# Binder mutations at the ClpS interface

The target is the ATP-dependent Clp protease adaptor ClpS from Acuticoccus.

Target sequence: MTTDTTATPELKTATKPKAERPKLHKVLLLNDDYTPREFVVRVLKAVFRIGGETAHTIMMTAHQKGACVVSVYPAQVAETKANEANAMAQDAGHPLQFTTEPEE

Starting minibinder: SDSEEEKEARLEAFLEVFRQMIARQTGEDIRDRLEELMEDFVKEFRAAESEEEQEAIFATYLQAFIYHASQ

Predicted complex (target, then binder):
């Protein structure tokens, strides 16, 4: 009647991920040929608080290279900002997309 | 154990670090981004359930502050 371990074996012995410390995440602007440039600039200002000249540089870089890093944040903030920017584009009927990825 | 007073004192100590970093900035856009980031830090700090989580959250946001201040 003793030594019985009430165990969830897989969970009990599960090794926690070693990279548990959240890294910063990039938010990337993906190029597309259809979204008006003025709209892209407006999103960058509204969501990311990025000034006009920097916003234009980001947009031009995305056009030239296919994507551009917009900014870097903790993981939750990056996800929230990308979702907000994508929702703005979707609401306006534009294919503009922002994505997130861990910073190496 | 960790009292509400201890949590608030810890939060204020962390916020003072961020306020000093903001005060060094000369660009309005950079200051606005850092102030917004500090608000996000407070939300995450208050949602955390342990001192260990709170310190990890501070370390992460400090890295983000350093990134933005160097822009």
């Amino acid at each position: 009647m003793t030594t019985d371990t009430t165990a969830t074996p897989e969970l009990k012995t599960a090794t926690k991920p070693k990279a548990e410390r959240p890294k910063l995440h990039k938010v990337l602007l993906l190029n597309d040929d259809y979204t008006p440039r003025e709209f892209v600039v407006r999103v960058l200002k509204a969501v990311f608080r990025i000034g006009g000249e920097t916003a234009h540089t980001i947009m031009m870089t995305a056009h030239q290279k296919g994507a551009c890093v917009v900014s870097v944040y903790p993981a939750q903030v990056a996800e929230t900002k990308a979702n907000e920017a994508n929702a703005m584009a979707q609401d306006a009927g534009h294919p503009l997309q922002f994505t997130t990825e861990p910073e190496e | 154990s960790d009292s509400e007073e201890e949590k608030e004192a810890r939060l204020e100590a962390f916020l003072e670090v961020f306020r000093q970093m903001i005060a060094r900035q000369t660009g309005e856009d950079i200051r606005d981004r850092l102030e917004e980031l500090m608000e996000d830090f407070v939300k995450e700090f208050r949602a955390a359930e342990s001192e260990e989580e709170q310190e990890a959250i501070f370390a992460t946001y400090l890295q983000a502050f350093i990134y933005h201040a160097s822009q």

Every structure and every effect on binding described here is computed, not measured in an experiment.

## Helices 2 and 3 of the binder

Design 1 puts phenylalanine in place of Arg33, tyrosine in place of Glu44 and asparagine in place of Tyr67. Arg33 lies against target Arg49 and hydrogen-bonds to its backbone, Glu44 grazes target Gln76, and Tyr67 rests on target Val72. Is predicted binding stronger or weaker?

Result: Much weaker. No reliable bound structure emerges, and the mutations cannot be judged separately.

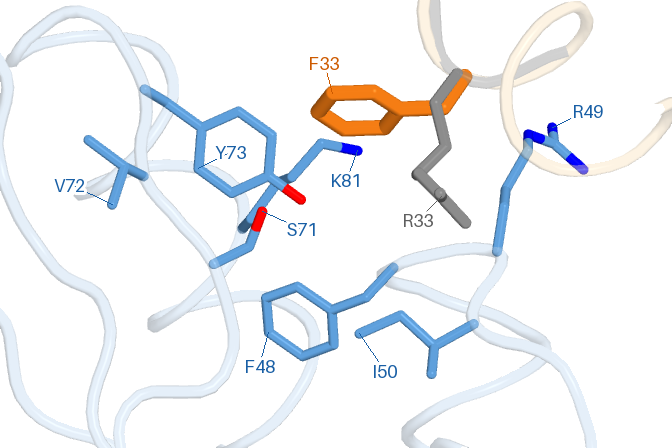
Phenylalanine (orange) in place of Arg33 (gray), overlaid on the earlier pose near target Phe48 and Arg49 (blue). Only one of the repeated predictions is pictured each time, with dashes for its possible hydrogen bonds; some don't hold up in repeat predictions, and the text doesn't count them.

Design 2 returns to the start and puts serine in place of Asp40, a helix 2 residue touching target Val77. Is modelled binding tightened or loosened?

Result: Seemingly neither, so the starting design stays. Serine only brushes Val77, suggesting that aspartate's contact contributes little.

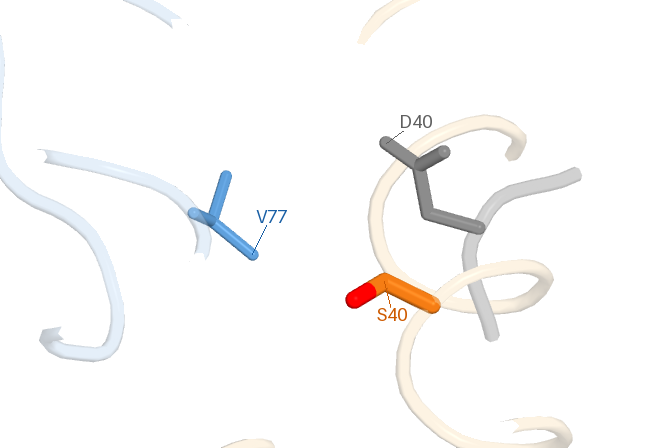
Serine in place of Asp40, beside target Val77.

Design 3 has phenylalanine in place of Glu44, the helix 2 residue grazing target Gln76. True or false: it is predicted to outperform the best design so far.

Result: False, it would underperform badly. The ring settles on Gln76 and binder Leu37 reaches target Tyr73, so added contact does not guarantee improvement. This polar edge may suit glutamate better than a bulky hydrophobic group.

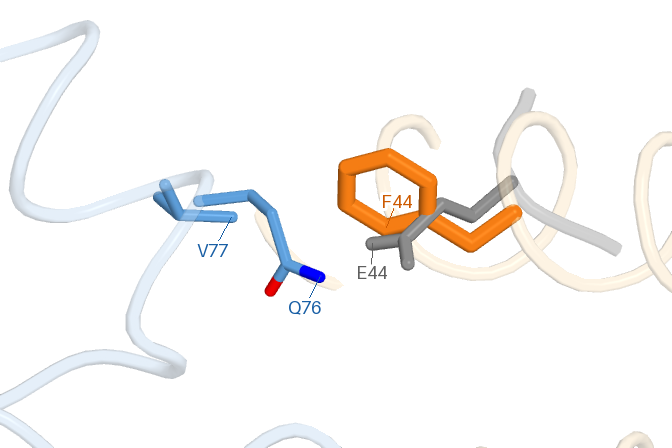
Phenylalanine in place of Glu44, near target Gln76 and Val77.

Design 4 has phenylalanine in place of Glu52, a helix 3 residue with no lasting target contact. Should we expect stronger or weaker binding?

Result: Far weaker, with no dependable docked arrangement. The contacts do not explain why.

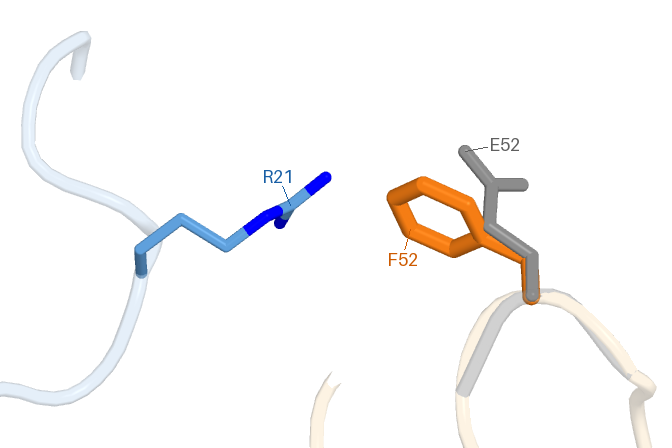
Phenylalanine in place of Glu52, overlaid on the earlier pose near target Arg21.

## The target's strand and neighbouring helix

Design 5 puts glutamate in place of Asp40, which touches target Val77, and tryptophan in place of Tyr67, which rests on Val72 in a target strand. Is predicted binding tightened or loosened?

Result: Tightened, by the look of it, and both mutations are carried forward. Glu40 still touches Val77, while Trp67 covers target Ser71 as well as Val72. Binder His68 gains a hydrogen bond to Ser71, and binder Arg33 and Leu37 meet target Phe48 and Tyr73, respectively. The broader ring may cover the strand better, though neither mutation is isolated here.

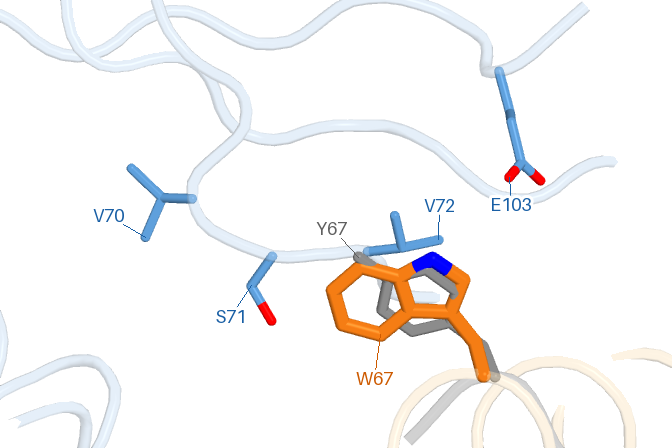
Tryptophan in place of Tyr67, beside target Val70, Ser71 and Val72.

Design 6 has asparagine in place of Glu36, alanine in place of Tyr61 and tyrosine in place of Ala64. Glu36 forms a salt bridge with target Lys81, Tyr61 lies on target Pro74 and Val77, and Ala64 skims target Leu24 and Pro74. True or false: its computed binding beats the best design so far.

Result: False, it falls far short and has no trustworthy pose. A lost charge pair, lost aromatic packing or crowding at position 64 could each be responsible.

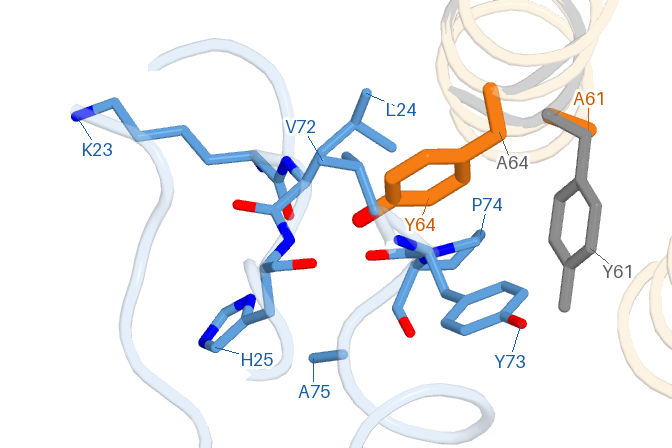
Tyrosine in place of Ala64 and alanine in place of Tyr61, overlaid on the earlier pose near target Leu24 and Pro74.

Design 7 has leucine in place of Trp67, whose ring covers target Ser71 and Val72. Pick the word for its predicted binding: stronger or weaker?

Result: Weaker. Leucine touches target Glu103 instead. Binder His68 loses its bond to Ser71, and binder Arg33 leaves target Phe48. Hydrophobicity alone seems insufficient here, and a broad, flat ring probably fits the strand better.

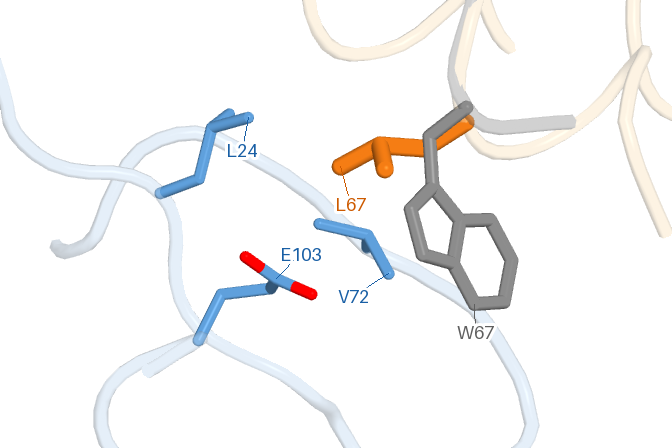
Leucine in place of Trp67, with the old binder overlaid on the new pose, near target Val72 and Glu103.

Design 8 has lysine in place of Glu36, the helix 2 partner of target Lys81. Is modelled binding tightened or loosened?

Result: Loosened considerably. The binder shifts, leaving Lys36 in faint contact with target Arg21, Leu24 and Glu103. Binder Asp32 leaves target Arg49, and binder His68 loses its bond to target Ser71. The charge reversal probably turns attraction to Lys81 into repulsion.

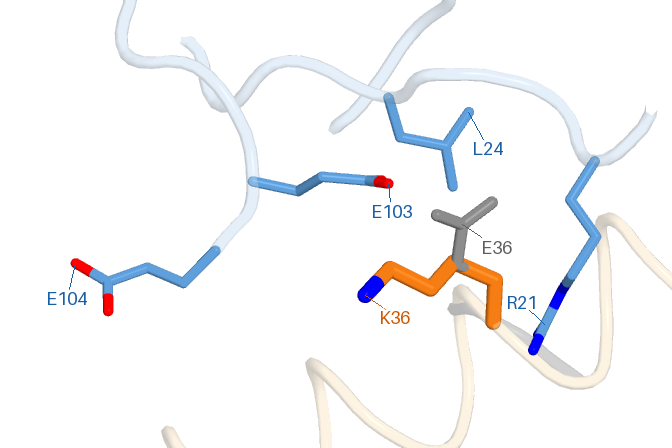
Lysine in place of Glu36, with the old binder overlaid on the new pose, near target Arg21, Leu24 and Glu103.

## The target's loops and the binder's periphery

Design 9 puts asparagine in place of Asp29, glutamine in place of Arg33 and valine in place of Thr60. Asp29 pairs with target Lys45 and touches target Arg49. Arg33 lies on target Phe48 and Arg49, bonding to the latter's backbone, and Thr60 touches target Pro74. True or false: it is expected to outperform the best design so far.

Result: True, and all three mutations are kept. Asn29 gives up the salt bridge and only grazes Arg49, while Gln33 bonds to the backbones of Phe48 and Arg49. Val60 nestles against target Pro22, Lys23, Leu24 and Pro74. Binder Ala56 also reaches Pro22, though binder Leu37 leaves target Tyr73. Valine plausibly suits this largely nonpolar patch, and glutamine avoids placing a positive charge beside Arg49, but the credit cannot be divided.

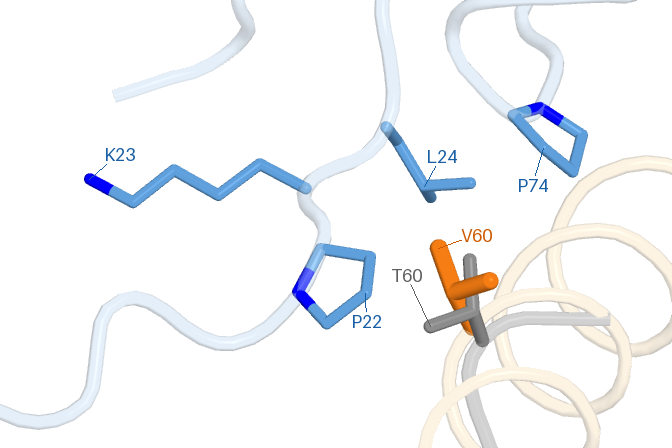
Valine in place of Thr60, among target Pro22, Lys23, Leu24 and Pro74.

Design 10 has glycine in place of Glu16, a helix 1 residue with no persistent target contact. Is predicted binding stronger or weaker?

Result: Stronger, so this becomes the best design so far. Glycine makes no steady contact either, and binder Gln33 loses its bond to target Phe48. The contacts leave the gain unexplained.

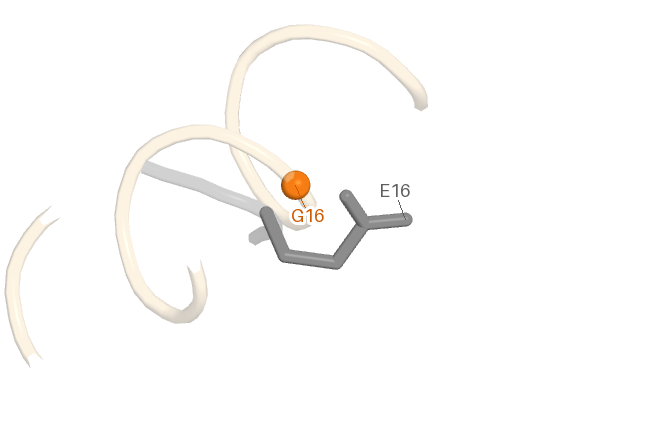
Glycine in place of Glu16, with no target residue close enough to draw.

Design 11 has lysine in place of Glu51, glutamate in place of Gln63 and tyrosine in place of Trp67. Glu51 has no regular target partner, Gln63 touches target Leu24, and Trp67 spans target Ser71 and Val72. Is computed binding tightened or loosened?

Result: Loosened, it appears, even though binder Asp32 gains a salt bridge to target Arg49. Lys51 remains free and Glu63 still touches Leu24, but Tyr67 holds only Val72. Reduced strand coverage may contribute, as may either charge change.

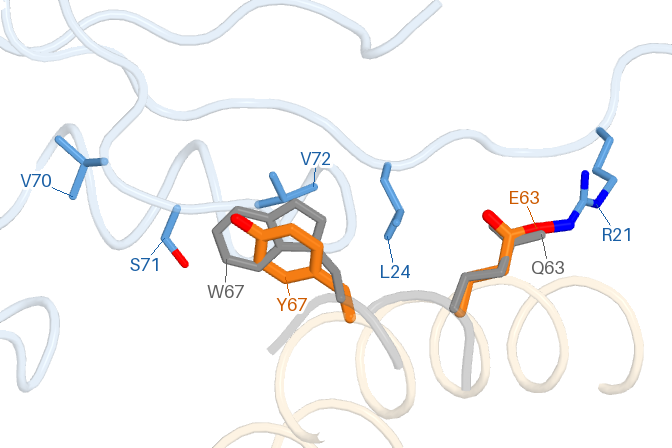
Tyrosine in place of Trp67 and glutamate in place of Gln63, near target Leu24, Ser71 and Val72.

Design 12 puts alanine in place of Asn29, lysine in place of Glu40 and alanine in place of Val60. Asn29 brushes target Arg49 and Gly51, Glu40 touches target Val77, and Val60 sits among target Pro22, Lys23, Leu24 and Pro74. True or false: its predicted binding surpasses the best design so far.

Result: False, it trails by a wide margin, and no convincing complex forms. Shrinking Val60 may leave a gap, or Lys40 may repel target Lys81, but neither idea is tested alone.

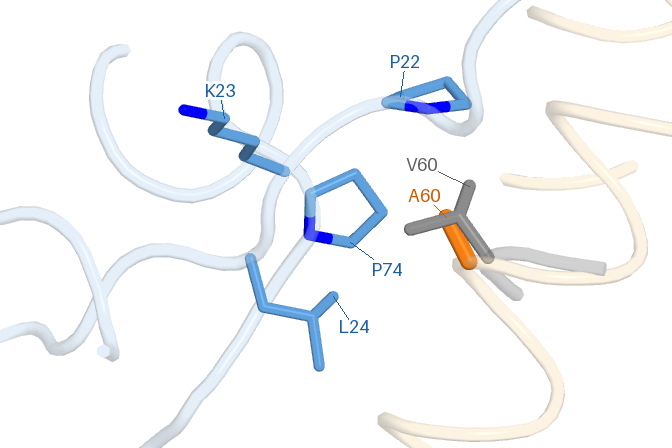
Alanine in place of Val60, near target Pro22, Lys23, Leu24 and Pro74.

## Around target Val72 and Val77

Design 13 has methionine in place of His68. This helix 3 histidine hydrogen-bonds to target Ser71 and the backbone of target Val72, and leans on target Tyr73. Is modelled binding stronger or weaker?

Result: Much weaker. Methionine keeps the Tyr73 contact but loses the hydrogen bonds, which probably anchor the helix to the strand.

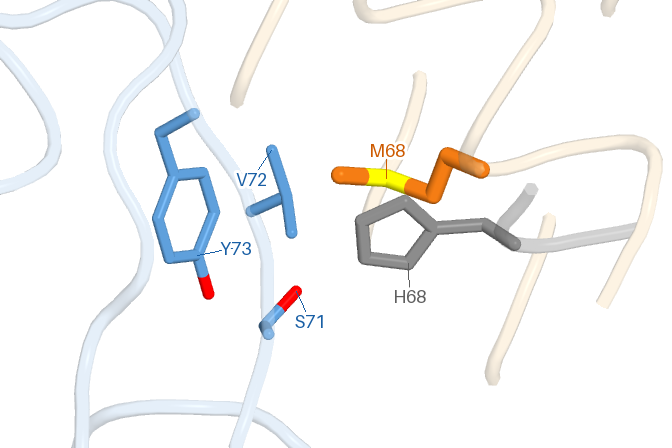
Methionine in place of His68, beside target Ser71, Val72 and Tyr73.

Design 14 has aspartate in place of Asn29, lysine in place of Glu51 and arginine in place of Trp67. Asn29 skims target Arg49 and Gly51, Glu51 has no stable contact, and Trp67 covers target Ser71 and Val72. Is predicted binding tightened or loosened?

Result: Loosened, by the look of it. Asp29 only brushes Arg49, and Lys51 finds no partner. Arg67 keeps Val72 and forms a salt bridge with target Glu103, but leaves Ser71. The bridge may not make up for the lost ring, although Lys51, shared with design 11, could also matter.

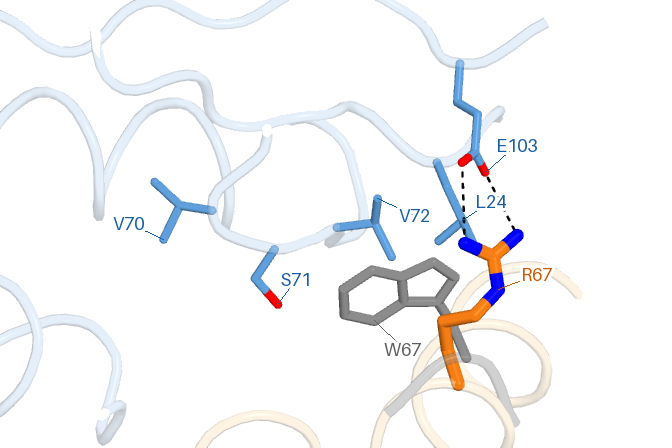
Arginine in place of Trp67, near target Ser71, Val72 and Glu103.

Design 15 has alanine in place of Glu40, which rests on target Val77. True or false: it is predicted to outperform the best design so far.

Result: True, and the mutation is kept. Alanine has only slight contact with Val77. Removing a charge from beside this hydrophobic residue may help, though serine's tie with aspartate suggests that this is not the whole explanation. Alanine's preference for helices could also contribute.

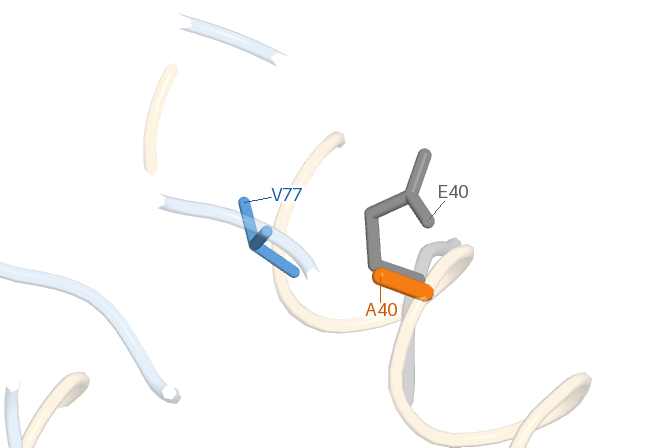
Alanine in place of Glu40, beside target Val77.

Design 16 puts glutamine in place of Glu44, which now rests on target Gln76, and leucine in place of Ala64, which touches target Pro74. Should we expect stronger or weaker binding?

Result: Far weaker. Gln44 merely grazes Pro74, while Leu64 contacts target Leu24, Val72, Tyr73 and Pro74. Binder Leu37 and Ile57 reach target Tyr73 and Pro22, respectively, but binder Val60 loses target Lys23 and Pro74, and binder Tyr61 loses target Val77. Leucine may wedge its neighbours away, though the lost charge at position 44 could also matter.

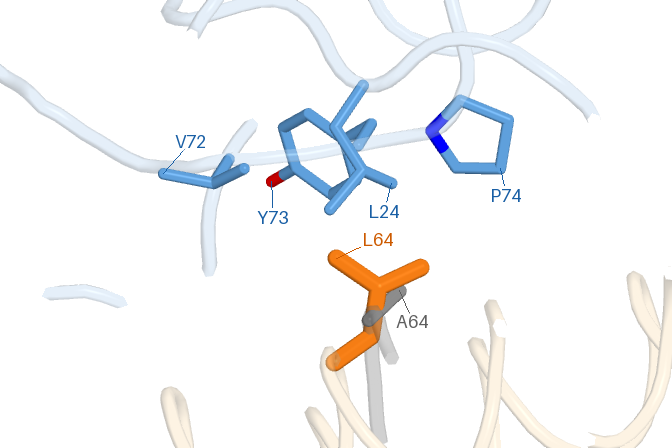
Leucine in place of Ala64, among target Leu24, Val72, Tyr73 and Pro74.

## What ClpS wants from a binder

Design 15 is the best overall, with a confidently modelled interface and far better predicted binding than the start. It carries Gly16, Asn29, Gln33, Ala40, Val60 and Trp67.

Final sequence: SDSEEEKEARLEAFLGVFRQMIARQTGENIRDQLEELMEAFVKEFRAAESEEEQEAIFAVYLQAFIWHASQ

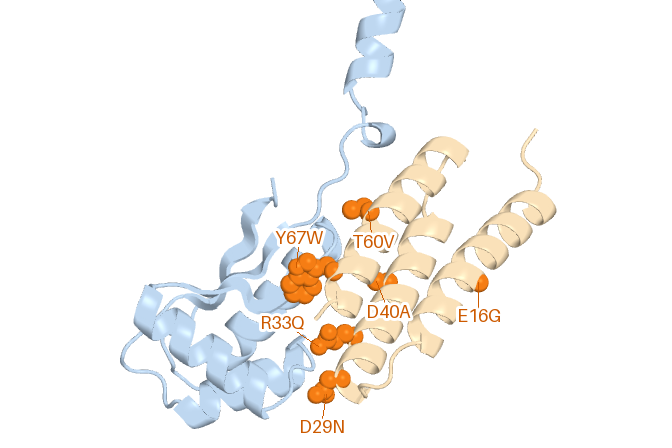
The final complex, with the target pale blue, the binder pale orange and side chains that differ from the start as orange spheres.

On binder helix 3, the predictions favor a broad aromatic ring at position 67 over target Ser71 and Val72, and histidine at 68 to hydrogen-bond with that strand. With less certainty, because these positions change only alongside others, they favor valine at 60, tyrosine at 61 and a small residue at 64, all gathered around target Pro74.

On binder helix 2, they favor glutamate at 36 to pair with target Lys81 and Arg49, alanine at 40 near target Val77, and glutamate at 44 beside target Gln76. Asp32 and Gln33 meet target Arg49, with the glutamine bonding to its backbone, though neither contribution is isolated.

The predictions argue against a positive charge at binder position 36, phenylalanine at 44 or 52, leucine at 67, a side chain at 68 that gives up the hydrogen bonds, and probably extra bulk at 64.